# Mutating a helical minibinder against a bacterial PDZ domain-containing protein

The starting design is a 63-residue minibinder that rests its first and third helices on a largely helical surface of its target, a bacterial PDZ domain-containing protein. All structures and binding effects here are computed, not measured.

Target sequence: MDKEKLSTVNSIFIESEIENIWWYLSTLEGWNNFLTDVAEHTENKNNNKIEIGDEVNFIIGELSNSSLCIILKEPNLIVFWDRYKGLLPDGTTRVYELHTSFELKQISEKLVKVTVKVDGYDTDEMMQWIRECGEMGWRQTLINLKCILELGLDLRNEIFNYPRIGVINYTATPEQLTEAKSPERGNYIRKVYSNSPSYHAGLIEGDIVTHINDKSVETYHKFVKALSSSSNRDHEVFLTIVRDGEILKKKIILTYDDQFTGMIDPAKTPLSEVEASRKEKSKIEDKQR

Starting design: MLSLEELLEEFFYFFDDDDELGKELKEQLEKFFEENEEMTEEVREEIRQLILRFLRKRRGSFR

On binder helix 1, E10, Y13 and F14 cover the target helix around R139 and I143. Just beyond, binder D16 and D18 form salt bridges with target K215. Helix 3 gathers the binder's R48, I51 and L52 around target L153.

## M39I and R44L

The predicted binding verdict on M39I with R44L: improved. Binder R44 gives up a salt bridge to target E15 and a hydrogen bond to the target's E150 backbone, while the leucine only grazes target E150 and L151. Binder position 39 has no lasting contact either way. The contacts don't explain the gain, but both mutations carry forward.

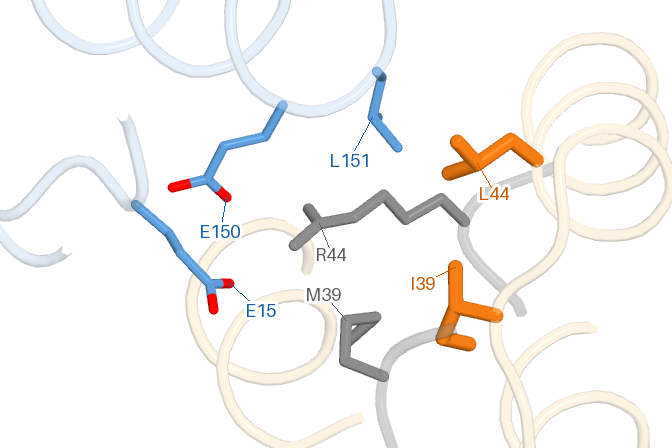
R44L and M39I, with old side chains in gray, new ones in orange, and target E15, E150 and L151 in blue. Only one of the repeated predictions is pictured each time, with dashes for its possible hydrogen bonds; the text counts only contacts that most of the models share.

## F11Y and F14L

The F11Y/F14L design is predicted to bind far more weakly than the best design so far. Beforehand, binder F11 lies against target L155, and binder F14 against target Q140, I143 and I159. Afterward, the binder cannot be placed reliably. Disturbed hydrophobic packing is a plausible cause, and the pair is dropped.

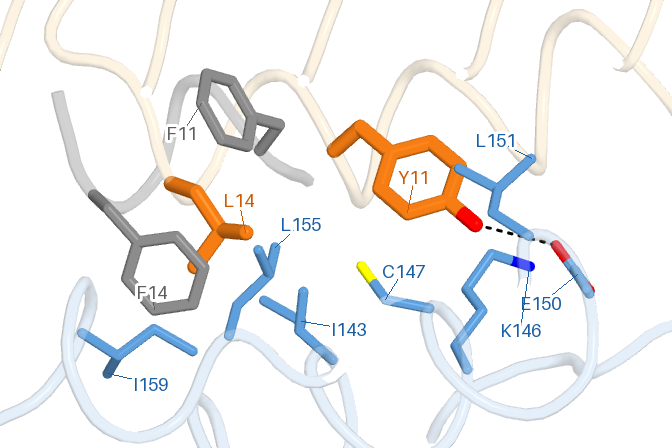
F11Y and F14L, with target residues including I143, L155 and I159.

## I51T and R63F

For this binder, I51T with R63F is expected to hinder binding severely, and neither stays. Binder I51 starts against target L153, whereas binder R63 merely brushes target N161. No dependable pose emerges for the mutant, so blaming the smaller, more polar threonine is only an inference.

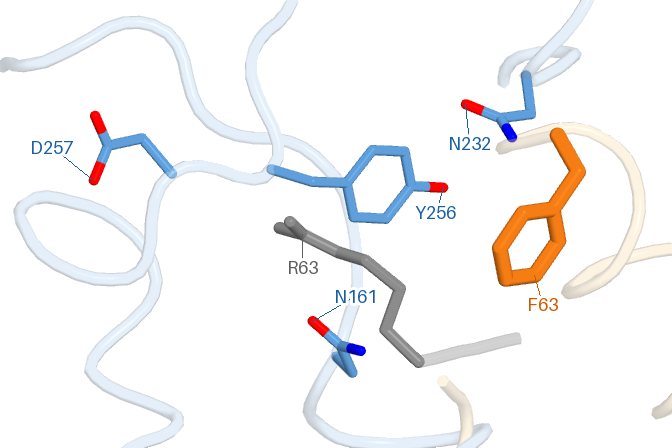
R63F laid onto the earlier design's pose, with target N161, N232, Y256 and D257.

## L7A and F14L

Per the model, L7A with F14L probably lowers affinity. Binder position 7 keeps target K146 but loses target L151, and binder L14 meets target E158 and I159, having left Q140 and I143. The pose shifts, breaking binder F12's backbone hydrogen bond to target K225. Less hydrophobic bulk may seat helix 1 less securely. Both mutations are discarded.

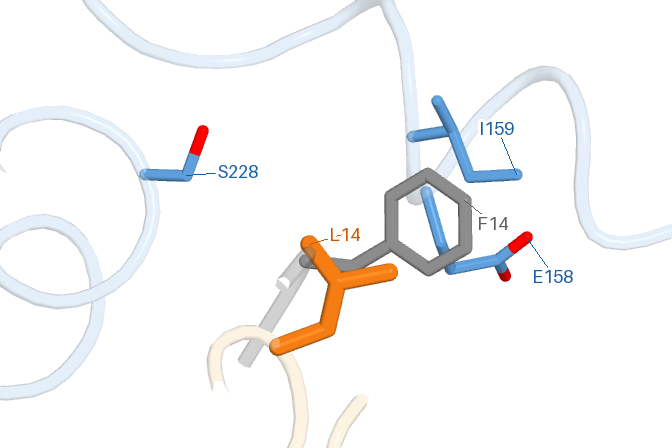
F14L with target E158, I159 and S228, the old binder laid onto the new pose.

## E10W and L50I

Calculations indicate that E10W with L50I favors complex formation. Binder E10 touches target I12 and I143 and pairs with target R139. Tryptophan gives up that salt bridge and spreads across target I143, K146, C147 and L151, which may more than repay the loss. Binder position 50 makes no stable contact, though an indirect contribution is possible. Both are kept.

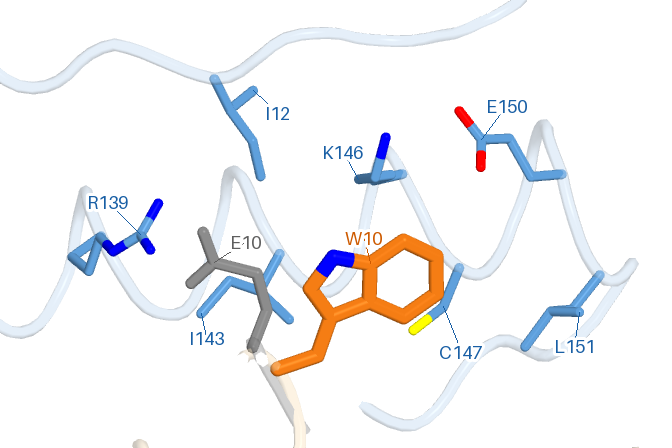
E10W among target residues including R139, I143, K146, C147 and L151.

## W10D and F32V

Under W10D and F32V, the interface is predicted to become stronger. Binder D10 retains target I143 and forms a salt bridge with target K146. Binder F11 gains target C147, and a like-charge approach between binder E6 and target E150 disappears.

Tryptophan and aspartate both engage target K146, unlike the original glutamate, so reaching that lysine may matter more than size. F32V has no steady target contact but could share the credit. This becomes the best design so far.

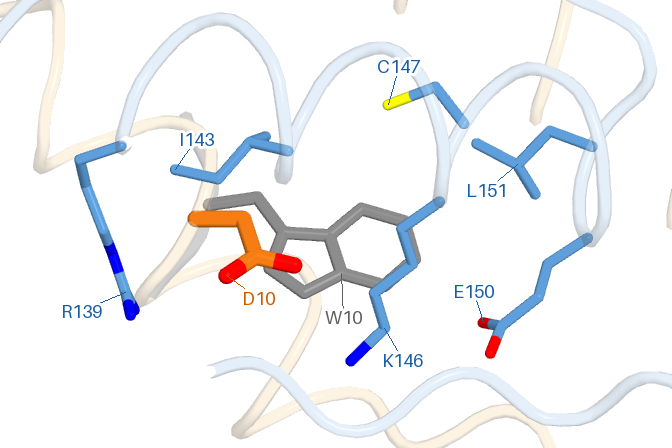
W10D with target residues including I143, K146 and E150.

## F11Y and R48K

The computed verdict on F11Y with R48K: binding worsens. Binder Y11 leaves target L155 and hydrogen-bonds to target E150. Binder K48 pairs with target E15, losing arginine's hold on target L153 and its hydrogen bond to the L151 backbone. The pose shifts, suggesting that the new polar contacts come at the expense of the overall fit. Neither is retained.

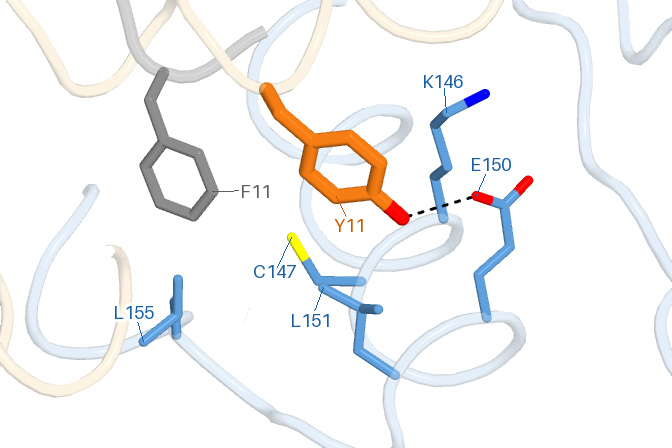
F11Y with target K146, C147, E150, L151 and L155.

## F14L and R59K

With F14L and R59K, modelled binding is on par with the best design so far, which stays unchanged. Leucine reaches the same target residues as phenylalanine (Q140, I143 and I159), while binder position 59 trades target S231 for a faint touch on N157. Leucine thus looks tolerable here, hinting that its earlier partners, F11Y and L7A, did the damage, although the background has since changed.

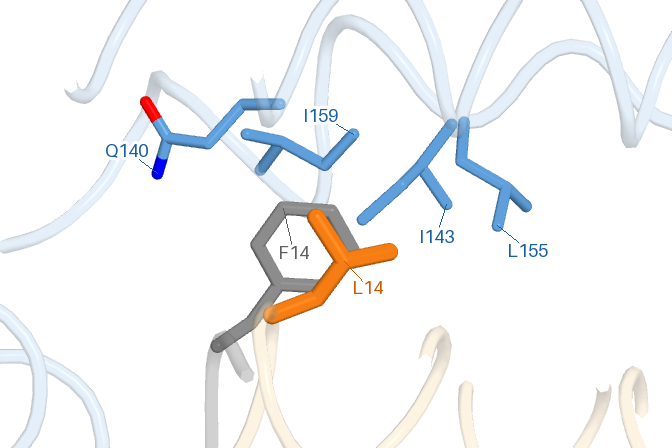
F14L with target Q140, I143, L155 and I159.

## Y13E and R58N

For this binder, Y13E with R58N hinders predicted binding. Binder Y13 lies across target M136, R139, Q140, I143 and H221. Glutamate adds a salt bridge to target R139 but loses M136, Q140 and I143, so charge seems a poor substitute for the ring's coverage. Meanwhile, binder position 58 moves its hydrogen bond from the backbone of target S229 to that of S228. The pair is set aside.

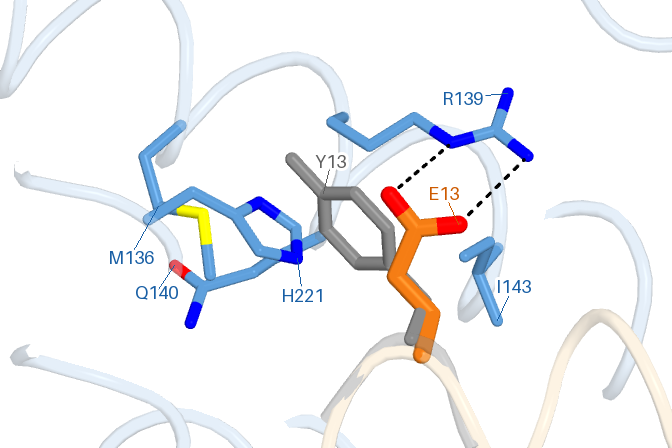
Y13E with target M136, R139, Q140, I143 and H221.

## I51Y and R63S

According to the model, I51Y with R63S probably lowers affinity sharply. Binder position 51 swaps target L153 for L151, and binder Y13 loses its backbone hydrogen bond to target H221. Binder position 63 has no lasting contact before or after, making the bulky tyrosine the likelier culprit. Neither carries forward.

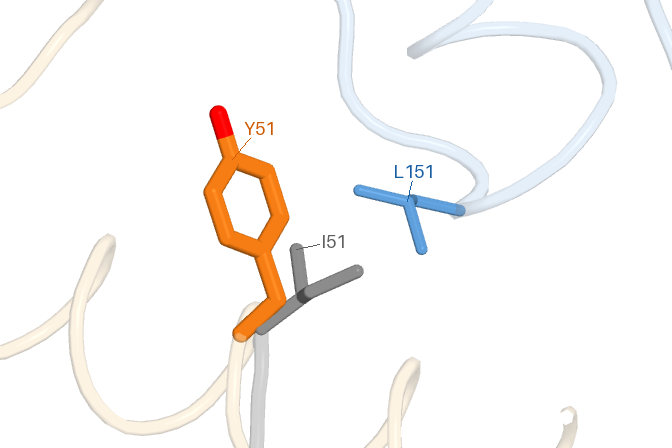
I51Y with target L151, the old binder laid onto the new pose.

## R56Q and S61A

Calculations suggest that R56Q with S61A is roughly neutral toward complex formation. That fits their peripheral locations: binder position 56 has no steady partner on the target, and binder A61 only skims target N232. The mutations are not adopted.

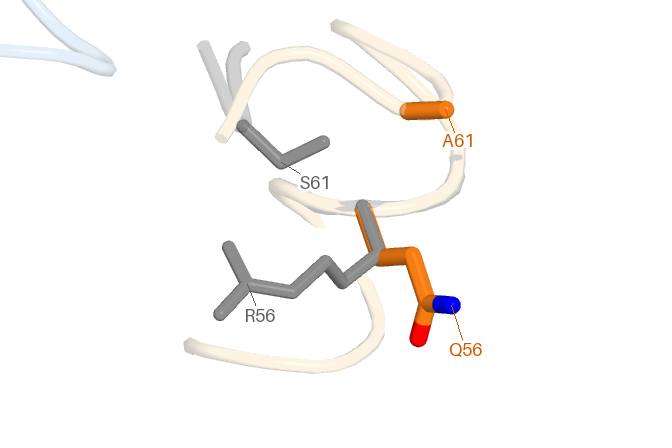
R56Q and S61A, the old binder laid onto the new pose, with no target residue near enough to draw.

## L2T and R59E

Under L2T and R59E, the interface is expected to weaken. Binder L2 rests on target L151 and binder R59 on target S231, and neither replacement holds a contact. The pose shifts, making new hydrogen bonds near the binder's N-terminus but breaking the salt bridge from binder E6 to target K146. These loop residues may help position the binder, and the originals stay.

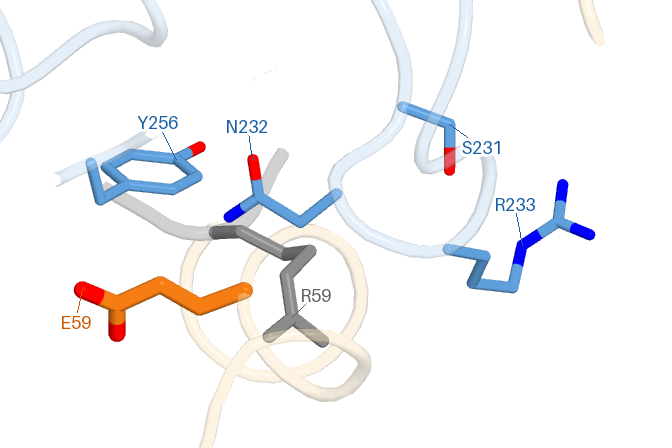
R59E with target S231, N232, R233 and Y256.

## Y13I and I51S

The predicted verdict on Y13I with I51S: binding is much worse. Binder I13 abandons tyrosine's broad patch for target K225, binder S51 hardly reaches target L153, and the pose shifts. Weakening the packing of both helices at once probably explains the drop. Both are rejected.

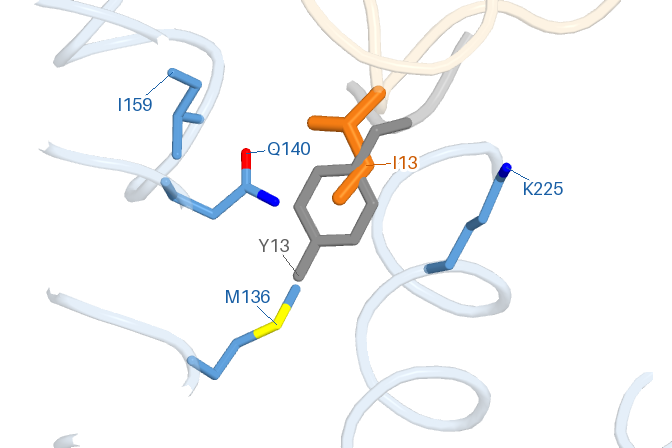
Y13I with target M136, Q140, I159 and K225, the old binder laid onto the new pose.

## F11W and D19V

The F11W/D19V design has far weaker computed binding than the best design so far. The binder adopts a different pose, in which its W11 keeps target C147 but exchanges L155 for K146 and L151. Binder position 19 loses only a glancing contact with target S229. The larger ring may not fit phenylalanine's site, though D19V could also matter. Neither is kept.

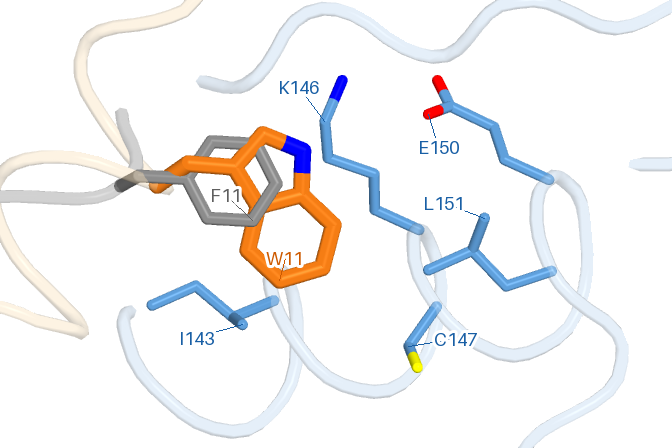
F11W with target residues including K146, C147 and L151, the old binder laid onto the new pose.

## L52H and R56A

For this binder, L52H with R56A is predicted to be about neutral. Histidine sits against target L153 as leucine does, and binder position 56 still lacks a stable contact. Binder F11 loses target C147 at little apparent cost. The best design so far stands.

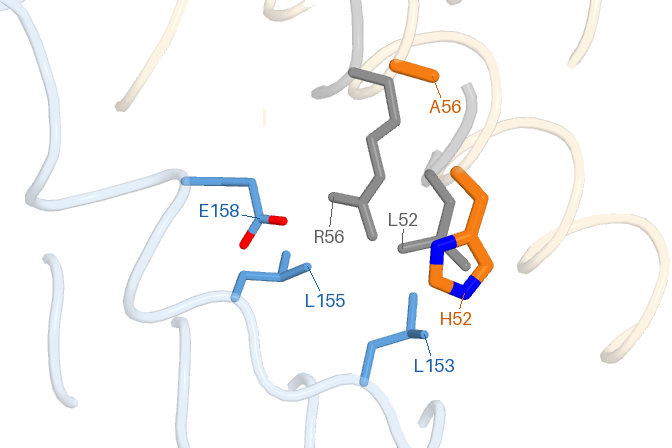
L52H and R56A with target L153, L155 and E158.

## What this target wants from a binder

The overall best design comes from the W10D/F32V step. It carries E10D, F32V, M39I, R44L and L50I relative to the start, and is predicted to bind far better, with a confidently modelled interface.

Final design: MLSLEELLEDFFYFFDDDDELGKELKEQLEKVFEENEEITEEVLEEIRQIILRFLRKRRGSFR

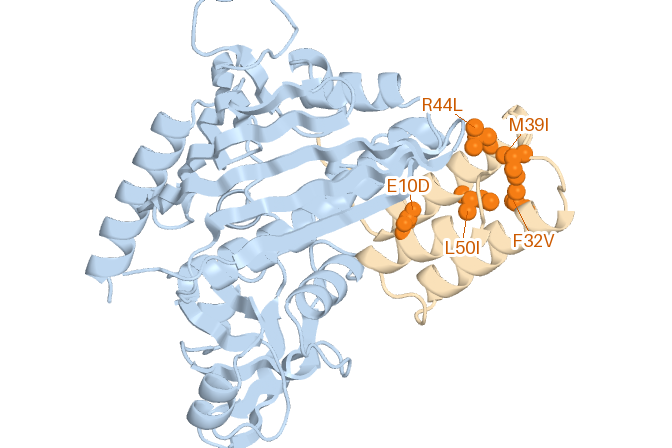
The final complex, with the target pale blue, the binder pale orange, and side chains that differ from the start as orange spheres.

Because the mutations come in pairs, preferences at single positions remain inferences. On binder helix 1, the predictions favor a residue at 10 that engages target K146, with aspartate in the best design. They also favor phenylalanine at 11 against target L155, tyrosine at 13 spanning target M136, I143 and H221, and a hydrophobic residue at 14, where leucine can apparently replace phenylalanine.

On helix 3, they favor isoleucine at 51 against target L153, while binder positions 52 and 56 look more forgiving. Binder D16 and D18 pair with target K215 in both the starting and final designs, but their importance is untested.

The predictions argue against polar or bulky aromatic replacements at binder position 51, tyrosine or tryptophan at 11, and losing the ring at 13. Be wary of a new salt bridge or hydrogen bond that comes at the price of this packing.